The starting design is a 63-residue minibinder against an HTH asnC-type domain-containing protein from Acidiplasma aeolicum. Its second helix lies against a target helix, while its third strand pairs with a target strand. All structures and outcomes described here are computed predictions, with no experimental check.

Target sequence: MWEDILSGVLDETDIKILNLLLENGRMSDKSIGDLLKMSKSAIRARRLRLQENGYIKFIGLLVLQNLNLTYIDLLIKIKGSVNHNYIDELFDFIENNDHIYEITEYVGDYDFLIRIFDKNLLKVKRDVYNVIHKFDIIEKYKIMIAAKSHKAWGIKLS

Starting design: MKELIKKVEKLLKELGLDYEYDEKNNSFTVPASQVTRSSWDKINEYPVASIEYEKGLITFEFR

Folding the sequences together gives this model.
Amino acid sequence: MWEDILSGVLDETDIKILNLLLENGRMSDKSIGDLLKMSKSAIRARRLRLQENGYIKFIGLLVLQNLNLTYIDLLIKIKGSVNHNYIDELFDFIENNDHIYEITEYVGDYDFLIRIFDKNLLKVKRDVYNVIHKFDIIEKYKIMIAAKSHKAWGIKLS
Amino acid sequence: MKELIKKVEKLLKELGLDYEYDEKNNSFTVPASQVTRSSWDKINEYPVASIEYEKGLITFEFR
């Protein structure tokens, strides 16, 4: 799959390295080199460039539902008259709120999707109230309660 | 569901909130200006399935 999609964007060797790392992000440069018939140092150089370009990141990702944490998705539309400085303040608040797990900007009827989590449904609904009323810039919103995540970030979760 | 709707309607009356009930969608629509943190929390203690806000109105849908 990735060979077809990334052809012309990345060279064939980088795509092979990415495929291995997508299966096991903890695979060592030596192990990758052994599989691809390349030196450890050649793999390291390519991996570091892939990271520097922002194409991959190595993180520990919590599977919230397996920890019995609850989350909701909040869709918002920003008022058309809002100054850009107020949008920056909203982003500052969202980036500094540890209960906000994801934010995505959209084209269409809504401008942003914000994923908020907490220990249980009542607490996450309370957190949503605080987000919505922090700033008087929201034209409309919709709250959807997550029942179960089957796949996220390309990873099957169910 | 009929019993849940009756309990929610009773709560809205006790809170003094204006509301419109939509039987087709099992939802209550309330003026956003009347909803406080306290009333938000109390309504959400019931199994609210979704919440929408537009044009000064909040709609709580129940499942």

On the helical side, binder Arg37 rests on target Tyr129 and hydrogen-bonds to Asn130, while binder Trp40 lies against target Tyr129 and Ile143. Binder Asp41 forms a salt bridge with target Arg126, and binder Asn44 hydrogen-bonds to target Lys125. Along the strand, binder Ile51 and Tyr53 pair backbone to backbone with target Ile143 and Tyr141, respectively. Binder Glu52 forms a salt bridge with target Lys142, and binder Glu54 rests on target Lys140.

Every swap is in the binder. Each variant is built on, and compared with, the best design so far, which changes only when a variant improves on it.

## Variant 1

For p.Arg37Lys+p.Asn44Gln, the predicted consequence is a loss in complex formation. The variant cannot be placed reliably on the target. Lysine offers less hydrogen-bonding capacity than the arginine that reached target Asn130, and glutamine extends the amide that met target Lys125. Either helix swap could be responsible.

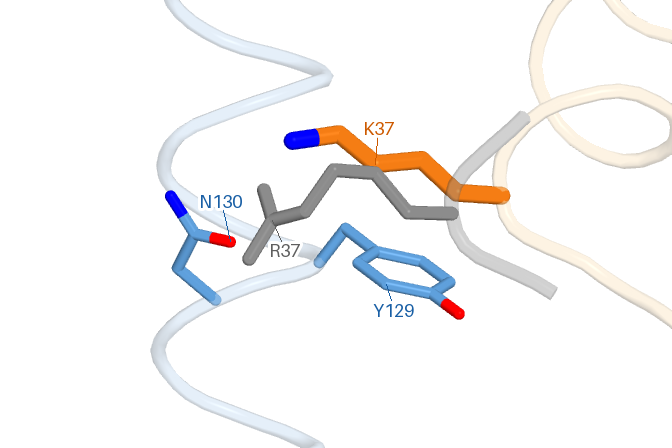
Binder p.Arg37Lys beside target Tyr129 and Asn130, with the old side chain gray, the new one orange and target residues blue. Throughout, dashed lines are the polar contacts of just the one model drawn; the text counts only contacts that most of the models share.

## Variant 2

The pair p.Ala49Asp+p.Glu52Ser seems, in the model, to hurt binding badly. No dependable arrangement emerges. Aspartate brings charge to a strand position that grazed the nonpolar target Ile143 and Ile145, while serine cannot reproduce the salt bridge to target Lys142. Their effects cannot be separated.

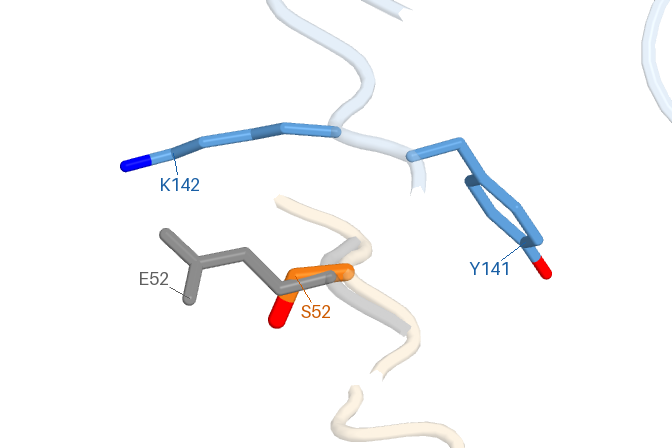
Binder p.Glu52Ser near target Tyr141 and Lys142.

## Variant 3

Predicted affinity decreases following p.Glu52Met+p.Glu54Tyr. The original glutamates lay against target Lys142 and Lys140, so the swaps remove negative charge opposite a lysine-bearing strand. That may contribute, although the docking is too uncertain to show what the new side chains do.

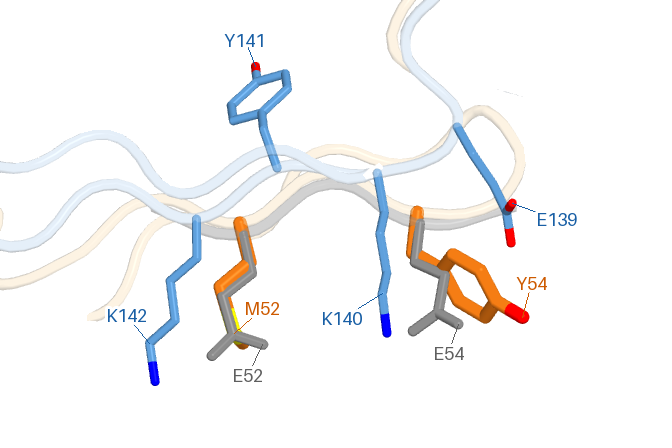
Binder p.Glu52Met+p.Glu54Tyr opposite target residues Glu139 to Lys142.

## Variant 4

Following p.Arg37His+p.Ile58Val, the modelled complex is about equally stable. Histidine keeps the packing and backbone hydrogen bond with target Tyr129, loses the bond to Asn130 and now leans on Arg126, which may compensate. Valine, in the binder's fourth strand, brushes target Tyr141 as isoleucine did. The starting design is retained.

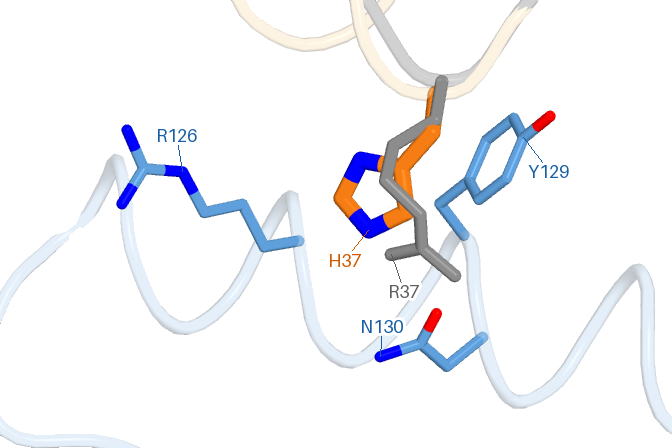
Binder p.Arg37His among target Arg126, Tyr129 and Asn130.

## Variant 5

With p.Tyr53Phe, the prediction is a loss in complex formation. The tyrosine lay along target Glu139, Lys140 and Tyr141, and without its hydroxyl the binder's placement becomes uncertain. The contacts do not explain why, since the hydrogen bond to Tyr141 uses backbone atoms that phenylalanine also has.

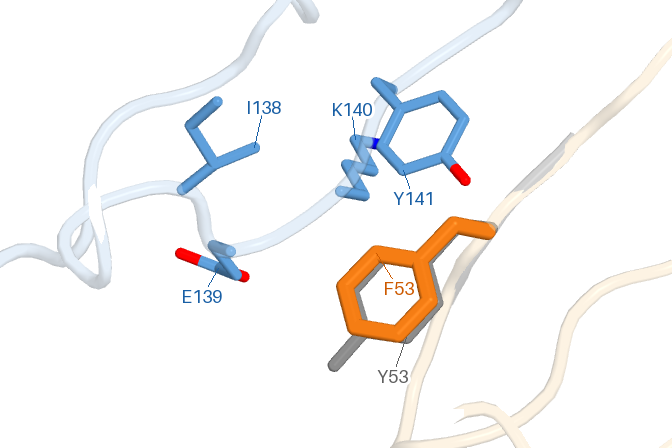
Binder p.Tyr53Phe alongside target residues Ile138 to Tyr141.

## Variant 6

In the prediction, p.Glu45Asp+p.Lys55Trp seems to hurt binding. The helix glutamate only skimmed target Leu122, and the loop lysine only skimmed target Glu139. Shortening the acid or replacing the positive charge with a bulky ring may be unfavorable, but such marginal contacts, with no trustworthy model of the new complex, leave the cause open.

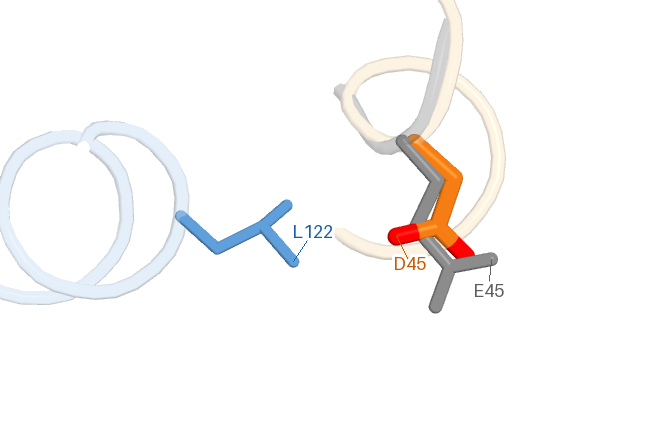
Binder p.Glu45Asp near target Leu122.

## Variant 7

Computed affinity decreases sharply following p.Val35Arg+p.Arg37Tyr. Both positions are near target Tyr129, which the loop valine brushed and the helix arginine rested on. The swaps move the positive charge into the loop and leave a rigid ring where arginine reached target Asn130. The resulting orientation is unresolved, and neither swap can be singled out.

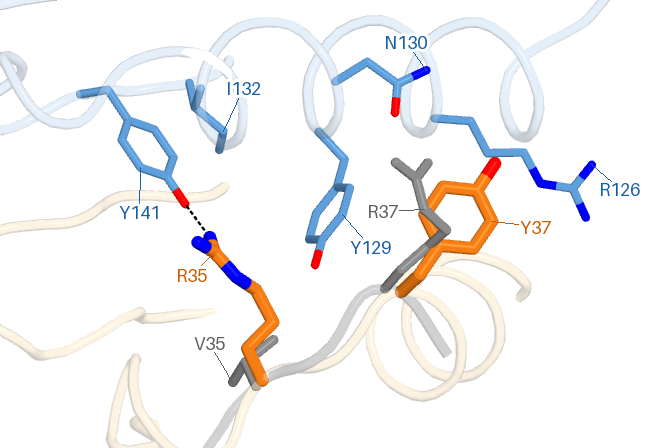
Binder p.Val35Arg+p.Arg37Tyr with target Arg126, Tyr129, Asn130, Ile132 and Tyr141.

## Variant 8

Following p.Ala49Ser+p.Glu52Asp, the predicted complex is much less stable. Its geometry is also uncertain. Serine adds polarity near target Ile143 and Ile145, while aspartate keeps the charge facing target Lys142 but has less reach. Both residues tend to suit strands poorly, which could weaken the pairing edge.

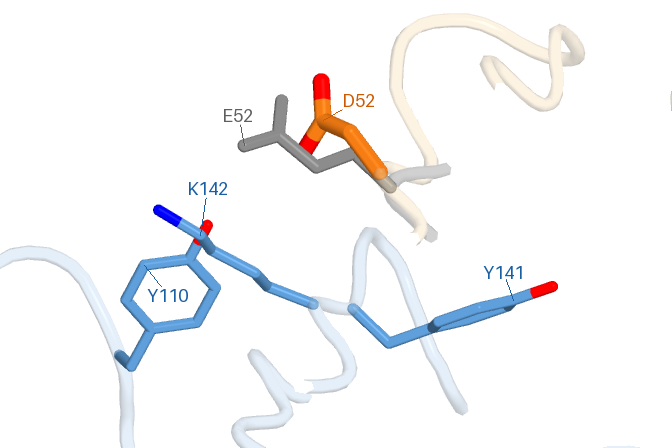
Binder p.Glu52Asp, laid onto the earlier design's pose, with target Tyr110, Tyr141 and Lys142.

## Variant 9

For p.Thr36Pro+p.Ala49Ile, the model shows essentially no difference in complex formation. Proline in the loop touches target Tyr129 as lightly as threonine did, and isoleucine, despite its size, still only grazes target Ile143 and Ile145. Both appear tolerated without adding useful packing. Neither is carried forward.

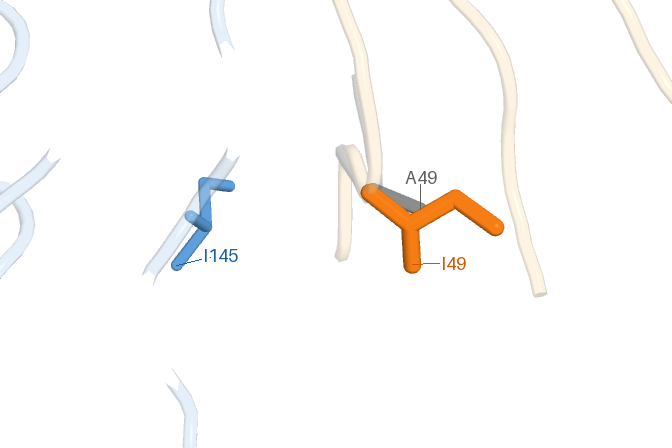
Binder p.Ala49Ile near target Ile145.

## Variant 10

The combination p.Arg37Met+p.Glu52Asp seems to hurt predicted binding severely. Methionine cannot replace arginine's hydrogen bond to target Asn130, and aspartate shortens the side chain that met target Lys142. No reliable complex is obtained. Asp52 has now appeared in two large losses, though never alone.

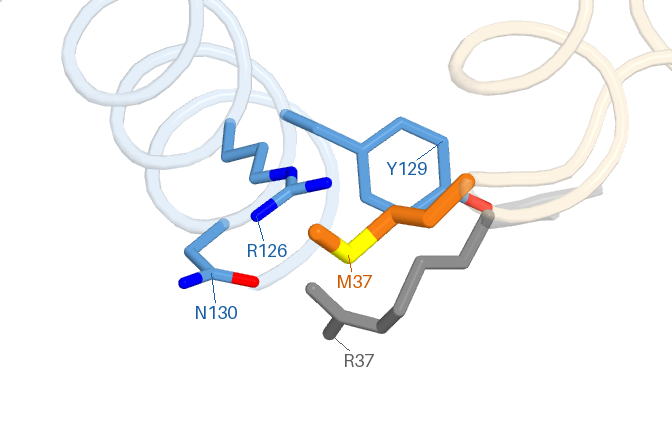
Binder p.Arg37Met, superposed on the earlier design's pose, with target Arg126, Tyr129 and Asn130.

## Variant 11

Modelled affinity decreases steeply following p.Ile51Val+p.Tyr53Phe. These positions pair with target Ile143 and Tyr141, and the variant finds no convincing placement. The loss exceeds that with p.Tyr53Phe alone, suggesting that trimming the isoleucine packed against target Ile143 adds a cost of its own.

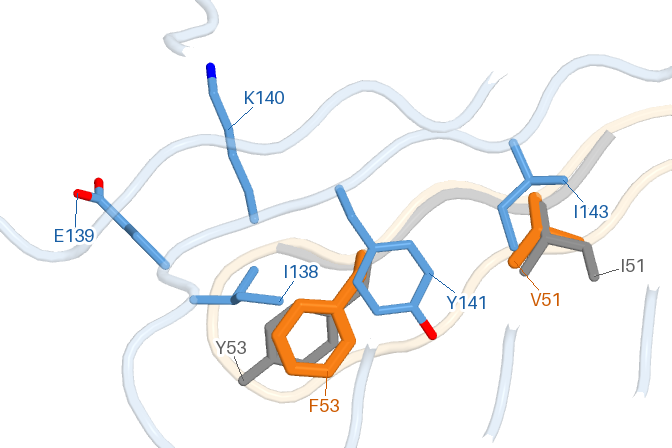
Binder p.Ile51Val+p.Tyr53Phe, laid onto the earlier design's pose, with target Ile138 to Tyr141 and Ile143.

## Variant 12

Following p.Asn44Val+p.Ser50Asn, the computed complex is much more stable. Valine gives up asparagine's side-chain hydrogen bond to target Lys125 but keeps the backbone bond and the packing, plausibly suiting the lysine's nonpolar stem. Asn50 only brushes target Lys142, Ile143 and Met144, where serine brushed Ile143.

Elsewhere, the salt bridge to target Arg126 passes from binder Asp41 to Glu45, which also packs against target Leu122, and binder Trp40 gains contact with target Val128. This suggests a better-seated helix, although neither swap is tested alone. Both are carried forward in the new best design so far.

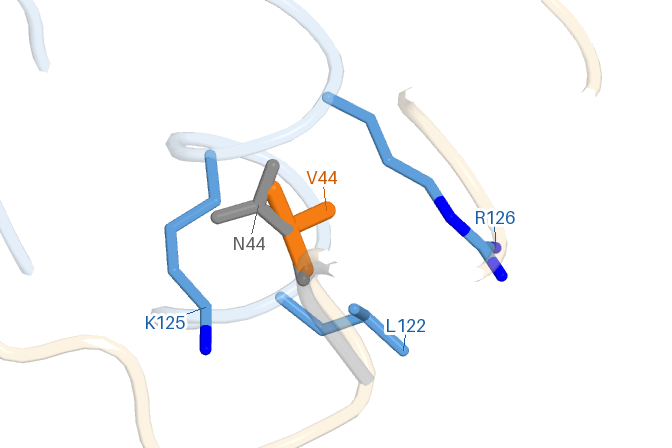
Binder p.Asn44Val with target Leu122, Lys125 and Arg126.

## Variant 13

For p.Val35Ile+p.Glu52Met, the computed consequence is a loss in complex formation. Isoleucine remains at the margin of target Tyr129. Methionine still lies on target Lys142 but forms no salt bridge, while binder Trp40 gains contact with target Ile132. The missing bridge is only a candidate cause, since charge, shape and the loop residue all change together.

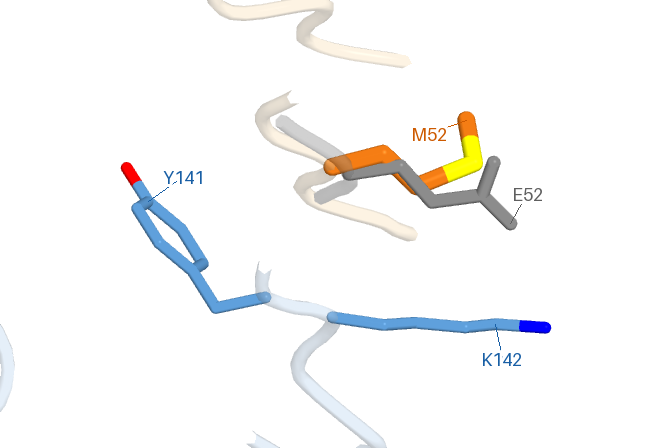
Binder p.Glu52Met beside target Tyr141 and Lys142.

## Variant 14

The single swap p.Asn50Thr seems, in the model, to help binding. Asparagine grazed target Lys142, Ile143 and Met144, whereas threonine grazes only Ile143, so added contact does not explain the gain. Threonine's β-branched side chain favors strand conformations and may steady the pairing edge. This variant becomes the best design so far.

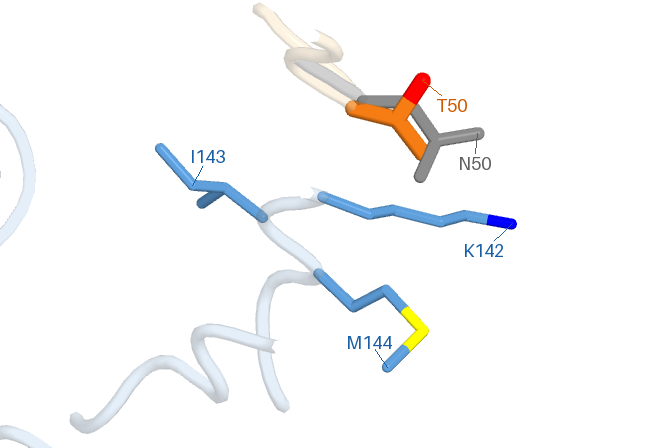
Binder p.Asn50Thr opposite target Lys142, Ile143 and Met144.

## Variant 15

Expected affinity decreases following p.Val44Leu+p.Glu45Thr. Leucine preserves valine's contacts with target Lys125, but threonine loses the salt bridge to Arg126 and most of the contact with Leu122. Binder Val48 also leaves target Lys125, and binder Arg37 loses a hydrogen bond it had been making to the target Arg126 backbone. The missing acid is a plausible cause, though leucine's bulk may also shift the helix.

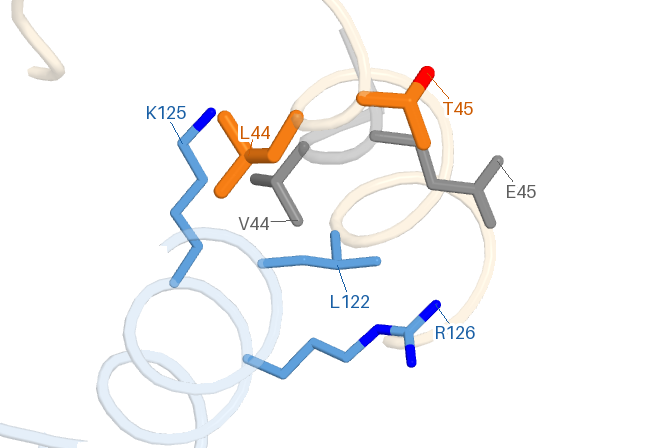
Binder p.Val44Leu+p.Glu45Thr with target Leu122, Lys125 and Arg126.

## Variant 16

Following p.Ile51Phe+p.Ile58Thr, the predicted complex is far less stable. Phenylalanine keeps the pairing with target Ile143 and reaches Lys125, but binder Trp40 loses its packing on Ile143 and binder Val48 its packing on Lys125. The ring may crowd out these neighbors. Threonine still just touches target Tyr141, though its polarity could disturb the binder's own fold.

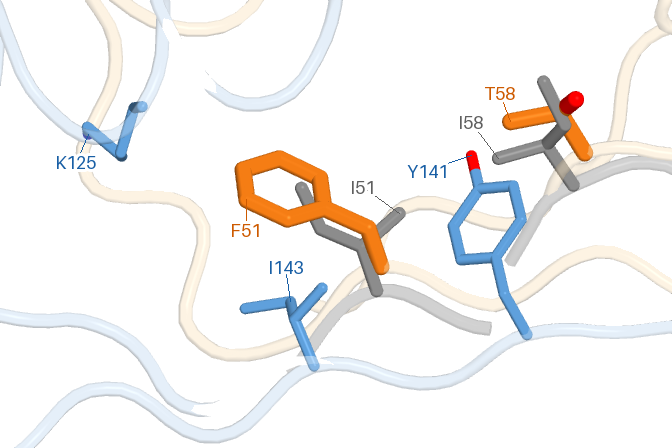
Binder p.Ile51Phe+p.Ile58Thr with target Lys125, Tyr141 and Ile143.

## Variant 17

With p.Arg37Tyr+p.Glu45Lys, the prediction is a large loss in complex formation. Tyrosine lies against target Arg126 and Tyr129 but lacks arginine's hydrogen bonds to Asn130 and the Arg126 backbone. Lysine keeps contact with target Leu122 while putting positive charge beside Arg126, in place of a salt bridge. Repulsion is a likely contributor, although the tyrosine may share the cost.

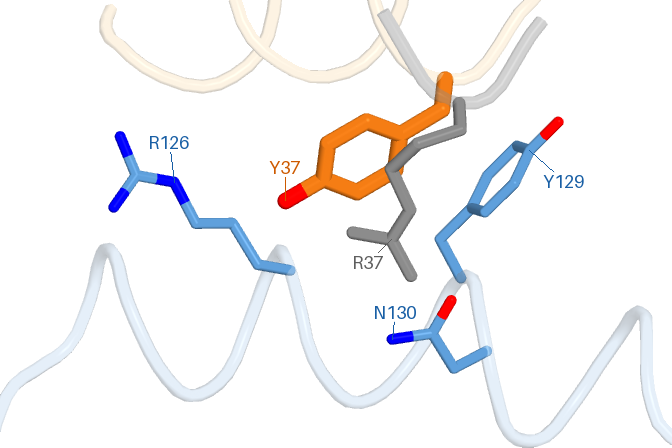
Binder p.Arg37Tyr among target Arg126, Tyr129 and Asn130.

## Variant 18

The pair p.Glu52Thr+p.Ile58Val seems to help predicted binding. Threonine packs on target Lys142 without a salt bridge, valine stays at the fringe of target Tyr141, and binder Thr50 gains a hydrogen bond to the target Ile143 backbone.

The bridge is therefore dispensable here. Strand preference may matter more, which would fit the poorer results with serine, aspartate and methionine at position 52. Val58 earlier appeared in a neutral variant, pointing toward Thr52 without isolating it. Both swaps enter the best design so far.

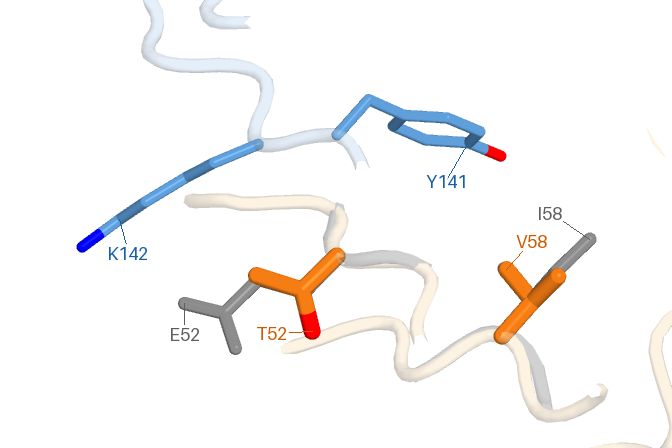
Binder p.Glu52Thr+p.Ile58Val near target Tyr141 and Lys142.

## Variant 19

Predicted affinity decreases greatly following p.Val44Asn+p.Thr52Glu. These reversions restore the side-chain hydrogen bond to target Lys125 and the salt bridge to Lys142. Binder Asp41 regains its bridge to target Arg126 but loses a backbone hydrogen bond to it. Binder Arg37 loses its bond to the Arg126 backbone, and binder Glu45 its packing on target Leu122. The restored polar contacts apparently do not compensate for a poorer fit, and neither reversion is kept.

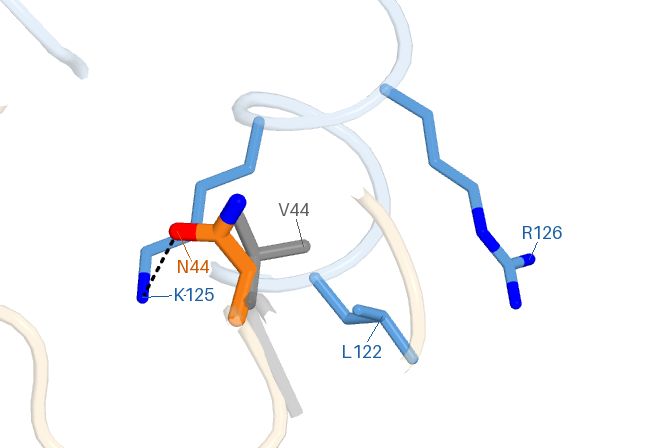
Binder p.Val44Asn with target Leu122, Lys125 and Arg126.

## The final design and the target's preferences

The best design overall is variant 18, which differs from the start by p.Asn44Val+p.Ser50Thr+p.Glu52Thr+p.Ile58Val. It is predicted to bind far better than the starting design, with a confidently modelled interface.

Final design: MKELIKKVEKLLKELGLDYEYDEKNNSFTVPASQVTRSSWDKIVEYPVATITYEKGLVTFEFR

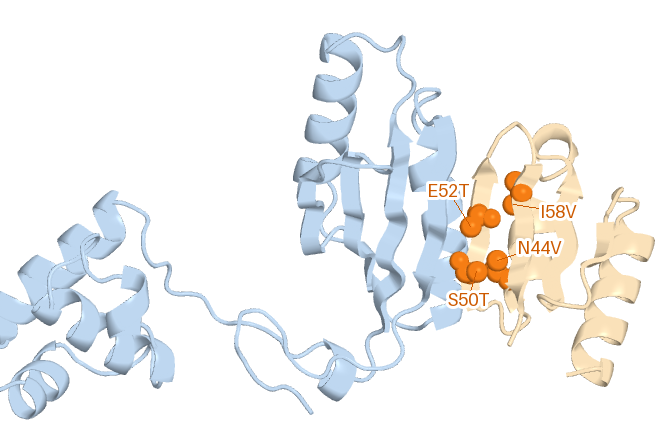
The whole final complex, with the target pale blue, the binder pale orange and side chains that differ from the start as orange spheres.

Against the target helix, the predictions favor a compact nonpolar valine at binder position 44, resting on Lys125, and a glutamate at 45 that reaches both Leu122 and Arg126. Binder Trp40, never varied, supplies a large aromatic surface against target Val128, Tyr129, Ile132 and Ile143. Binder position 37 suits a side chain that can both pack on target Tyr129 and form hydrogen bonds, with arginine retained and histidine apparently tolerated.

Along the target strand, the predictions favor backbone pairing from binder Ile51 and Tyr53, with isoleucine's moderate bulk against target Ile143 and the tyrosine hydroxyl preserved. Strand-favoring threonines suit binder positions 50 and 52, and a salt bridge to target Lys142 is not required.

The predictions argue against positive charge facing target Arg126, a shortened side chain at binder position 45, a smaller or aromatic residue at 51, phenylalanine at 53, and serine, aspartate or methionine at 52. Apart from phenylalanine at 53, these cautions rest on paired swaps and remain inferences.